# Minibinder design against adenylosuccinate synthetase

The target is adenylosuccinate synthetase from Gammaproteobacteria, possibly a single domain of the enzyme.

Target sequence: GNGVVLSPAALIEEMGILEAEGVPVKERLRISPNCPLILPNHIALDQARAKKRGNAKIGTTGRGIGPAYEDKVARRAVRVADLVRGGAALEEKLAEMLELHNFQLTQF

Starting binder sequence: GVRISYSIETLEILDRTILLVLFEIRDGDRPWVALLVVRRDQPAEVERRVRASDGRTARVTVRRLDDRTFRVSAELDGVRRTVDVTFPR

This is the structural model for those sequences.
């Protein structure tokens, strides 16, 4: 399985670099449907935590990896397949994840 | 009072484009968020309710305007923020 979480923004940037170099990214890049995703709410939570702790000097770490990894290990991660499929199953996963994140956000 | 801001992220994955709209809802110093995942093939109109830990519930809607454009909005306590998001193709 995938032991890491996927940053959509970083993926798009990396794909752009490869395409500019002539690599046929769509034909060669394989992304696991089970890969957990870093979503915008993870970034917001990560940044809120850093701000409360006064870690402005380490601001380059506010990309959501921590909160996304927490969701992965707690088995509430939203994965690539969930986004592609959509529907009620996706909505249930989002509701569970966001309820927890919104509770955490009120602590700052 | 209630203030709502948003951000939009585009995800290109498995030959699909997915738009991610994050609303940040703030009342004083306490933000909370609603995330919308907008898919090209979703129903033309969807309404969701997003509960904050303080018991308040935001109303979030997604409405198709045309083949590529959706109107996405969040509303709490009479304050509404609306944004139109467009698929690149």
């Amino acid at each position: 399985g995938n032991g890491v979480v996927l940053s959509p923004a970083a993926l798009i940037e990396e794909m752009g670099i490869l395409e500019a170099e002539g690599v046929p990214v769509k034909e060669r890049l394989r992304i696991s449907p089970n890969c957990p995703l870093i979503l915008p709410n993870h970034i917001a939570l990560d940044q809120a935590r850093a701000k409360k702790r006064g870690n402005a000097k380490i601001g380059t770490t506010g990309r959501g990896i921590g909160p996304a990894y927490e969701d992965k290990v707690a088995r509430r991660a939203v994965r690539v397949a969930d986004l592609v499929r959509g529907g009620a199953a996706l909505e249930e996963k989002l509701a569970e994840m966001l309820e927890l994140h919104n509770f955490q956000l009120t602590q700052f | 009072g209630v203030r709502i801001s948003y951000s939009i992220e585009t995800l290109e994955i498995l030959d699909r484009t997915i738009l991610l709209v994050l609303f940040e809802i703030r009342d004083g110093d306490r933000p909370w968020v609603a995330l919308l995942v907008v898919r090209r093939d979703q129903p033309a109109e969807v309404e969701r309710r997003v509960r904050a830990s303080d018991g308040r519930t935001a109303r979030v809607t997604v409405r198709r305007l045309d083949d590529r454009t959706f109107r996405v909005s969040a509303e709490l306590d009479g304050v509404r923020r609306t944004v139109d998001v467009t698929f690149p193709r």

Every structure here is predicted, and every binding outcome comes from scoring a modelled interface rather than from measurement.

Step 1. The substitutions are Ile13→Thr and Arg30→Lys. Ile13, on the binder's first strand, rests against target Ile31 and Val80, while Arg30, on the third strand, only grazes target Thr106. Computed binding goes up, and this design becomes the running best. Thr13 lightly brushes target Met15, Ile31 and Val80, and Lys30 stays peripheral. Binder Thr10 and Glu12 now reach target Ile12, and binder Leu11 reaches target Leu37, although binder Leu35 loses target Leu98 and binder Arg39 loses a hydrogen bond to the target's Val84 backbone. The smaller threonine may let the first strand settle closer, but neither substitution is tested alone.

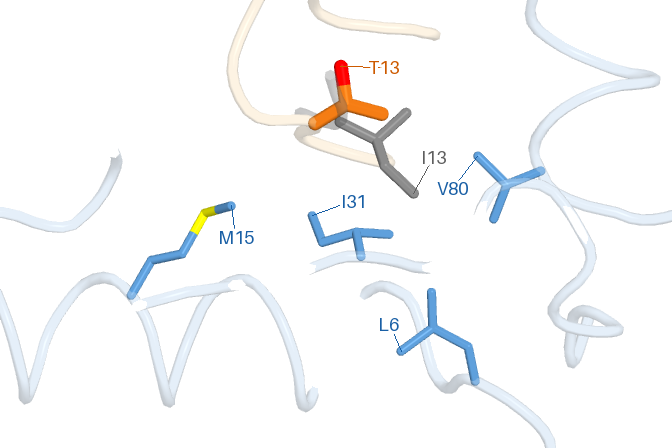
Ile13→Thr beside target Met15, Ile31 and Val80, with the old side chain gray, the new one orange and target residues blue. These views use one predicted model apiece and draw its polar contacts as dashes; the description keeps to bonds found in a majority of the models.

Step 2. Leu14→Phe alters a binder loop residue lying against target Lys26 and Leu29, and Leu35→Met alters a third-strand residue lying against target Leu39 and Pro40. The pair is predicted to bind much worse and is dropped. No reliable binding pose emerges, so contacts cannot explain the result. Both replacements are hydrophobic, which suggests that shape matters too at one or both sites.

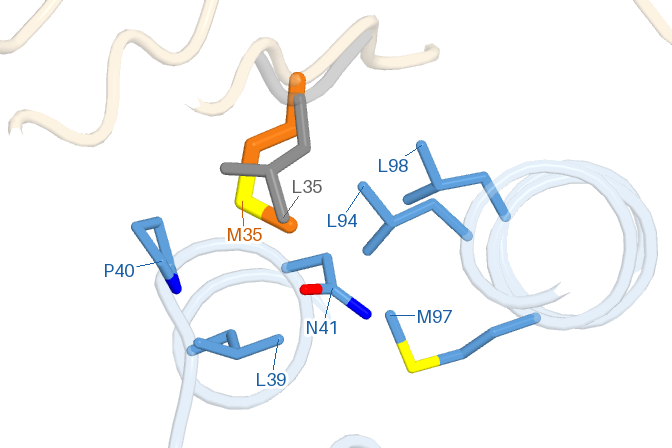
Leu35→Met near target Leu39, Pro40, Leu94 and Leu98.

Step 3. Val33→Ser comes with Arg39→Glu. Binder Val33 contacts target Leu105 and forms a backbone hydrogen bond to target Asn102, while Arg39, in a binder loop, sits against target Gly86. Computed binding falls sharply, leaving the running best unchanged. The complex has no trustworthy placement. Serine offers a leucine little hydrophobic surface, and glutamate reverses the charge near target backbone carbonyls, so either could be responsible.

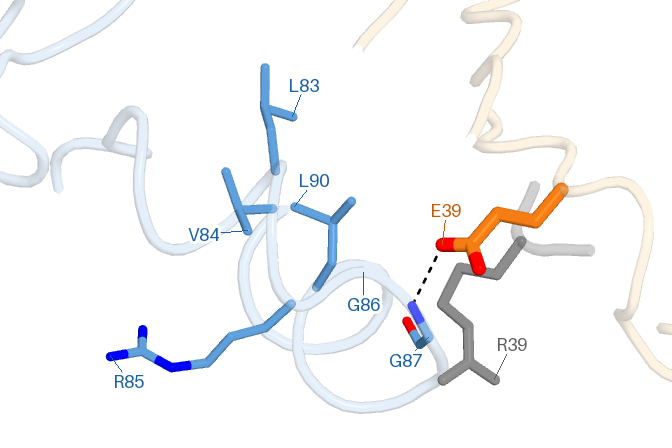
Arg39→Glu near target Leu83, Val84, Arg85 and Gly86.

Step 4. Both substitutions, Arg16→His and Leu20→Met, fall on the binder's second strand, where Arg16 touches target Val84 and Leu20 touches target Pro40. Predicted binding is about level, and the running best stays. His16 keeps the Val84 contact, while Met20 keeps Pro40 and adds target Leu39. Each seems able to supply the packing of the residue it replaces, though the extra contact brings no evident benefit.

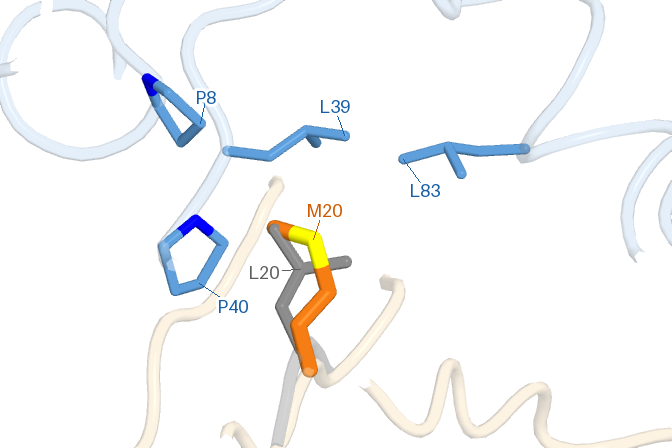
Leu20→Met beside target Leu39 and Pro40.

Step 5. Leu11→Val shortens a binder side chain that meets target Pro8 and Leu37, and Trp32→Thr removes a ring that lies against target Asn102. The result is far inferior by the score and is not kept. Val11 retains Pro8 but trades Leu37 for target Leu83, and Thr32 scarcely reaches Asn102. Binder Leu35 regains target Leu98. Reduced coverage by the smaller side chains is a plausible cause.

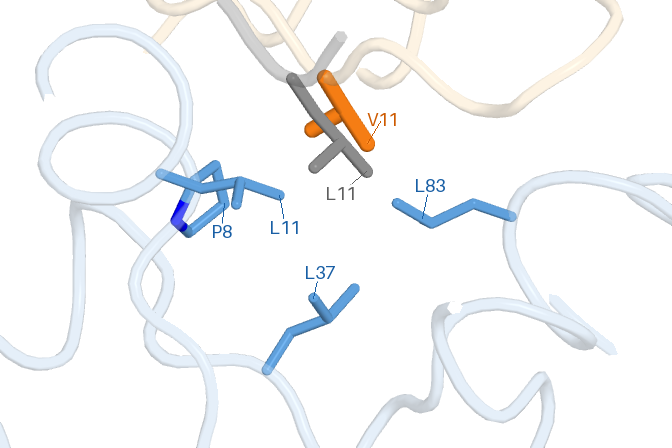
Leu11→Val among target Pro8, Leu11, Leu37 and Leu83.

Step 6. This step combines Glu12→Asp with Leu20→Thr. Binder Glu12 lies along target Ile12 and Met15, and binder Leu20 covers target Pro40. The combination is expected to hurt binding badly and is set aside. Both new residues make only faint contact with those partners, and binder Ile18 loses target Val84. New hydrogen bonds from binder Arg16 and Arg39 to the target backbone do not compensate. Aspartate preserves the charge, so any cost at position 12 probably comes from lost reach.

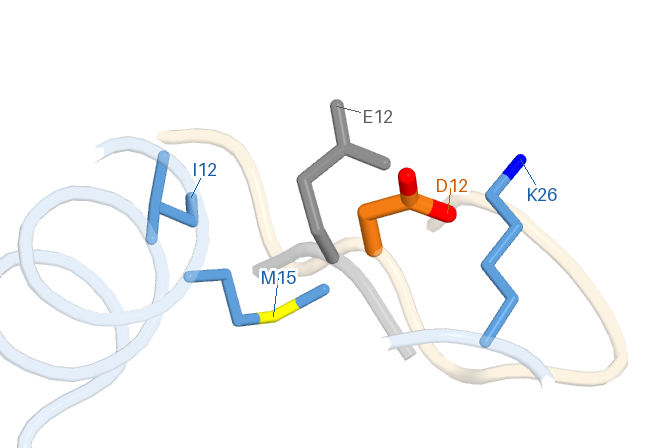
Glu12→Asp near target Ile12, Met15 and Lys26.

Step 7. Glu9→Trp and Val33→Tyr each introduce an aromatic ring. Binder Glu9 touches target Pro8, and Val33 contacts target Leu105 and Asn102. Computed binding goes down steeply, so neither is carried forward. The binder shifts, with Trp9 landing on target Pro40 and Ile43. Tyr33 keeps its partners and adds target Ala44, but the first strand's contacts with target Ile12 and Leu37 disappear. The rings apparently find new surface at the expense of that strand's fit.

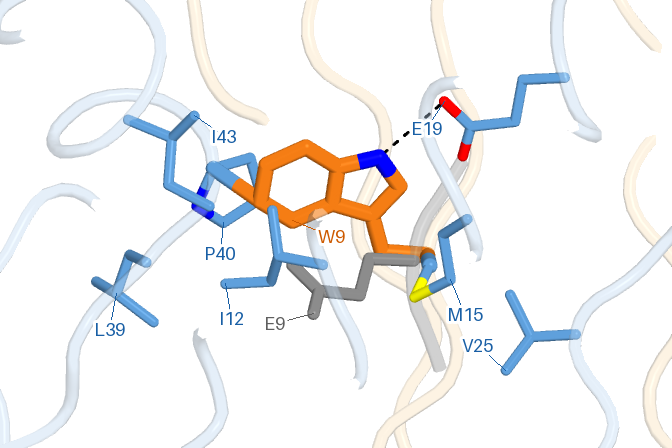
Glu9→Trp with target Ile12, Pro40 and Ile43, the old binder being superimposed on the new pose.

Step 8. Glu9→Asp shortens the binder residue next to target Pro8, and Leu35→Ile moves the branch point of the one against target Leu39 and Pro40. This design is predicted to bind far worse and is discarded. It has no dependable pose to interpret. Position 35 is also changed in step 2, hinting that leucine's particular shape matters, but a second substitution clouds both cases.

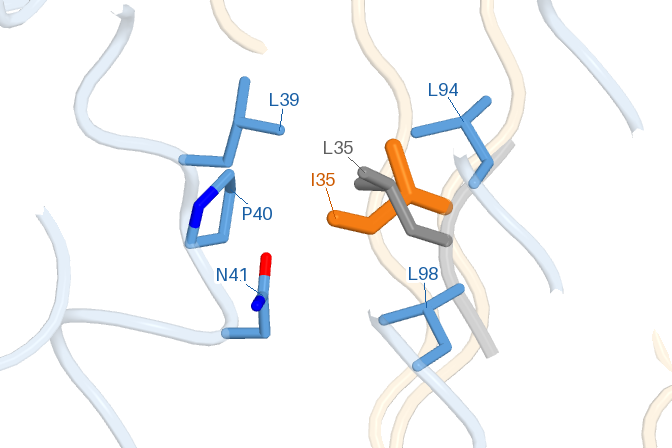
Leu35→Ile near target Leu39, Pro40, Asn41 and Leu98.

Step 9. Arg16→Trp replaces the binder residue on target Val84, and Arg48→Glu replaces a fourth-strand residue that forms a salt bridge with target Glu91. By the score the pair is markedly inferior, and the running best holds. Trp16 spans target Val80 and Val84, while Glu48 puts a negative charge close to Glu91. Binder Glu12 gains a salt bridge to target Lys26, but the binder loses contact with target Ile12 and its Leu14 leaves target Leu29. Charge repulsion is a likely contributor, and the bulky tryptophan may add to the cost.

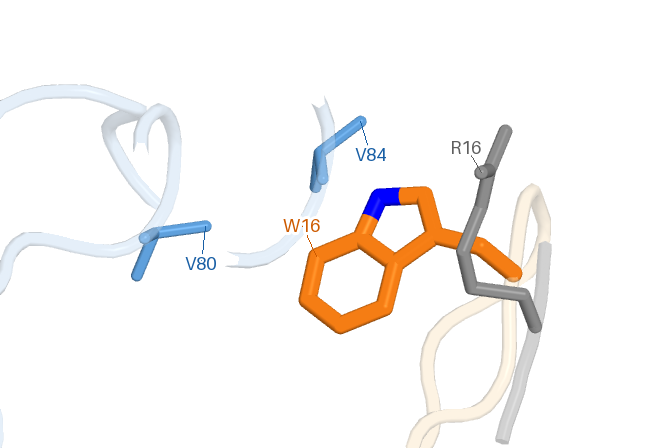
Arg16→Trp beside target Val80 and Val84.

Step 10. Leu20→Met returns, now with Arg39→Gly. The original binder residues touch target Pro40 and Gly86, respectively. Computed binding drops a long way, and the design is not retained. Met20 still covers Pro40, whereas Gly39 makes no consistent target contact. Because methionine is tolerated in step 4, suspicion falls on glycine, which removes the side chain and may loosen the loop.

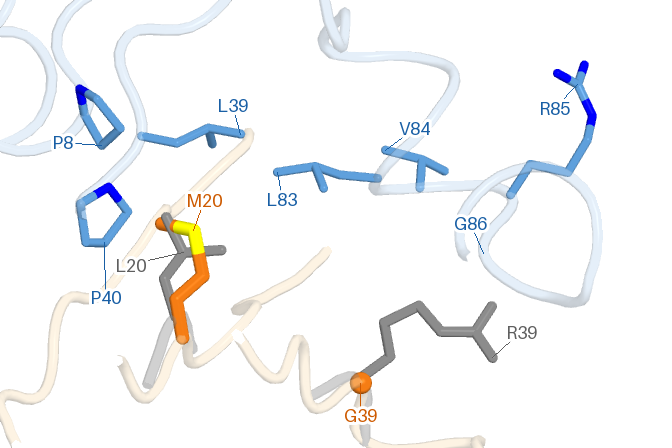
Leu20→Met and Arg39→Gly with target Pro40, Leu83, Val84 and Gly86.

Step 11. The substitutions are Leu14→Gly and Leu22→Asp. Binder Leu14 meets target Lys26 and Leu29, and binder Leu22, on the second strand, meets target Pro40 and Asn41. Together they are expected to hurt binding greatly, and both are left behind. Gly14 hardly touches Lys26, and Asp22 keeps only Pro40. Binder Leu20 moves from target Pro40 to Pro8, and binder Val33 loses target Leu105. The loss of hydrophobic packing and a charge against the nonpolar proline ring probably both contribute.

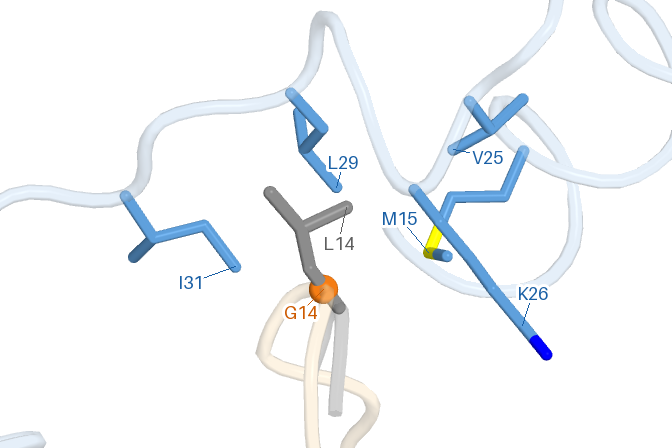
Leu14→Gly near target Met15, Val25, Lys26 and Leu29.

Step 12. Val33→Pro changes the binder residue that contacts target Leu105 and hydrogen-bonds through its backbone to target Asn102. Arg39→Met takes away the charge beside target Gly86. Predicted binding is much worse, so the running best stands. No credible pose is found. Proline lacks a backbone NH and fits poorly within a strand, so it could disrupt both the sheet and the hydrogen bond, although methionine may share the blame.

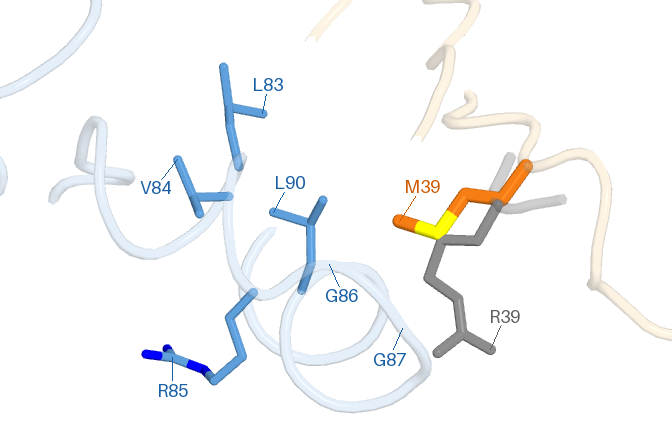
Arg39→Met near target Leu83, Val84, Arg85 and Gly86.

Step 13. The same binder positions receive Val33→Phe and Arg39→His, replacing the residues at target Asn102 and Leu105 and at target Gly86. The design is far inferior by the score and goes no further. Phe33 keeps the backbone hydrogen bond and contacts target Ala44 and Leu105, while His39 hydrogen-bonds to the target's Leu83 backbone. As with tyrosine in step 7, the first strand loses target Ile12 and Leu37. The repetition suggests that a ring at position 33 may disturb the fit at a distance.

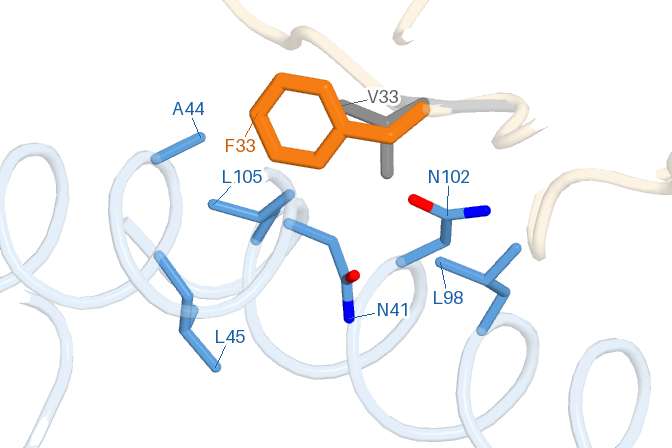
Val33→Phe near target Ala44, Asn102 and Leu105.

Step 14. Leu11→Tyr is paired with Leu20→Met. Binder Leu11 sits against target Pro8 and Leu37, and binder Leu20 against target Pro40. Computed binding goes down substantially, and the pair is dropped. Both new residues keep those partners and reach target Leu83, with Met20 adding target Leu39. Binder Thr10 loses target Ile12, and binder Arg16 and Ile18 stop packing against target Val84, though Arg16 gains a hydrogen bond to its backbone. Given step 4, tyrosine is the likelier problem, perhaps because its hydroxyl suits this hydrophobic pocket poorly.

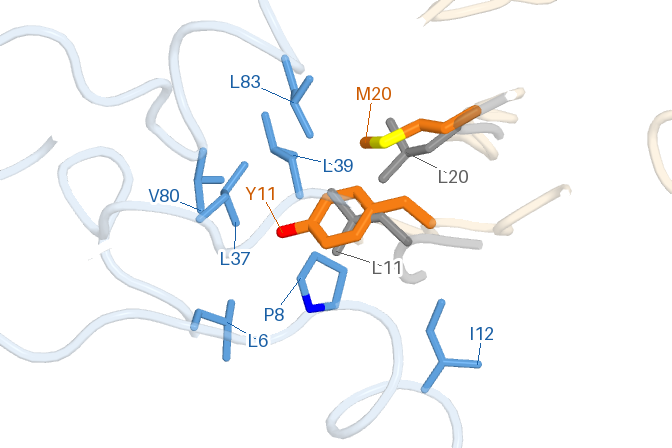
Leu11→Tyr and Leu20→Met among target Pro8, Leu37, Leu39 and Leu83.

Step 15. Leu11→Phe is paired with Leu14→Pro. The outgoing binder leucines contact target Pro8 and Leu37, and target Lys26 and Leu29, respectively. The design is predicted to bind better and becomes the running best. Phe11 nestles among target Leu6, Pro8, Leu11, Leu37, Val80 and Leu83. Pro14 keeps the old partners and adds target Met15 and Val25, while binder Thr13 settles against target Ile31. Phenylalanine plausibly fills the pocket without burying a polar group, and proline may stiffen the loop while fitting its patch. Their separate contributions are unknown.

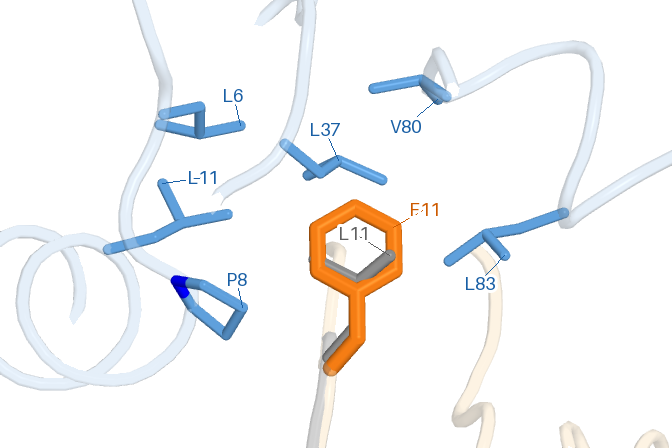
Leu11→Phe among target Leu6, Pro8, Leu11, Leu37, Val80 and Leu83.

Step 16. Phe11→Trp enlarges the binder ring in the pocket around target Pro8, Leu37 and Val80, and Leu22→Met changes the residue against target Pro40 and Asn41. Computed binding declines severely, and the step 15 design remains the running best. The prediction yields no convincing pose. Tryptophan may be too large for the pocket, but an effect of methionine cannot be excluded.

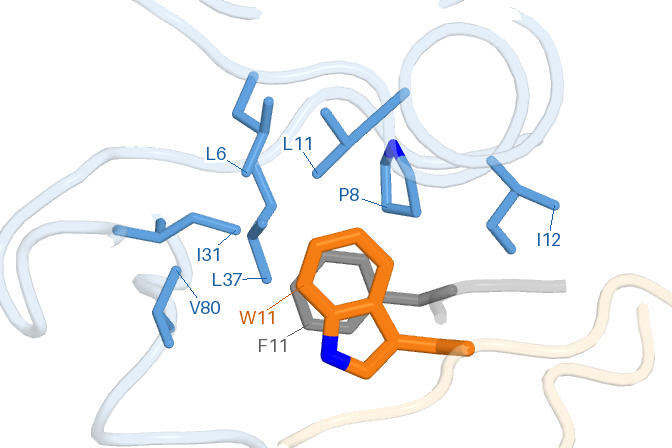
Phe11→Trp among target Leu6, Pro8, Leu11, Leu37 and Val80.

Step 17. Leu20→Phe and Leu35→Met change binder residues that both touch target Pro40, with Leu35 also touching target Leu39. The pair is expected to hurt binding considerably and is not adopted. Phe20 spreads onto target Leu39 and Leu83, and Met35 extends to target Leu98. Meanwhile binder Glu9, Glu12 and Thr13 lose target Pro8, Met15 and Ile31, respectively. Extra bulk or reach around Pro40 may be lifting the first strand away.

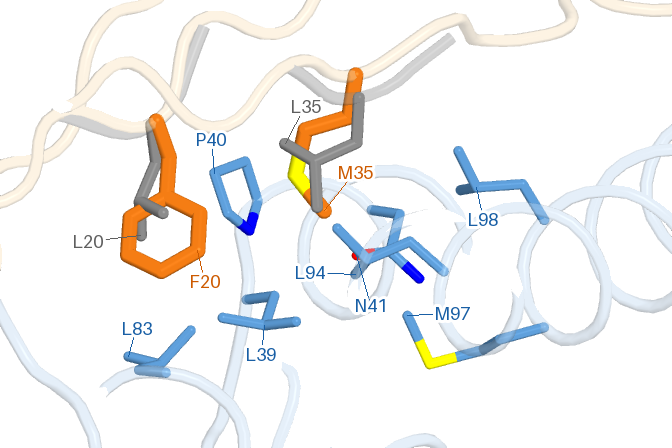
Leu35→Met and Leu20→Phe near target Leu39, Pro40, Leu83 and Leu98.

The overall best is the step 15 design, carrying Leu11→Phe, Ile13→Thr, Leu14→Pro and Arg30→Lys. It is predicted to bind far better than the starting binder, with a confidently modelled interface.

Final binder sequence: GVRISYSIETFETPDRTILLVLFEIRDGDKPWVALLVVRRDQPAEVERRVRASDGRTARVTVRRLDDRTFRVSAELDGVRRTVDVTFPR

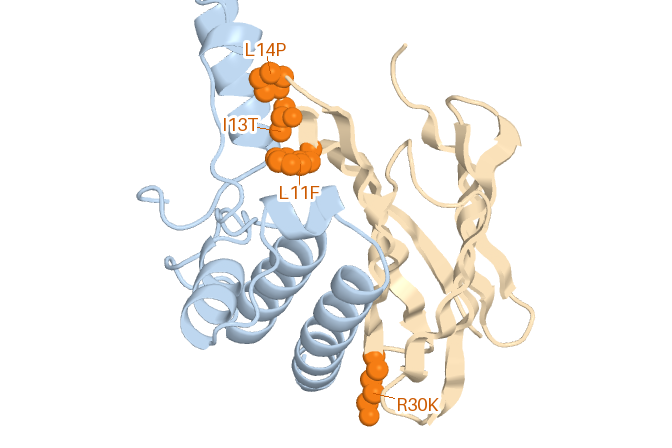
The final complex, with the target pale blue, the binder pale orange and side chains that differ from the start shown as orange spheres.

The predictions favor a binder whose first strand lies closely against the target, though paired substitutions leave each positional preference an inference. They favor phenylalanine at binder position 11 for the hydrophobic pocket around target Pro8, Leu37 and Val80, and proline at 14 for the patch of target Met15, Val25, Lys26 and Leu29. Between these, glutamate at 12 reaches target Ile12 and Met15, and a small threonine at 13 meets target Ile31.

Across the rest of the sheet, the favored design keeps binder leucines 20, 22 and 35 around target Pro40, with Ile18 and Val37 on target Leu83. Binder Trp32 and a compact Val33 serve target Asn102 and Leu105, with the backbone hydrogen bond intact. Binder Arg39 stays beside target Gly86, and Arg48 supplies positive charge opposite target Glu91. Histidine at 16 and methionine at 20 appear tolerated together.

The predictions argue against shortening the packing side chains, placing acids at binder positions 22, 39 or 48, putting tyrosine or tryptophan at 11, and using proline or an aromatic ring at 33. Above all, they disfavor added bulk that gains local contacts while the first strand loses its own.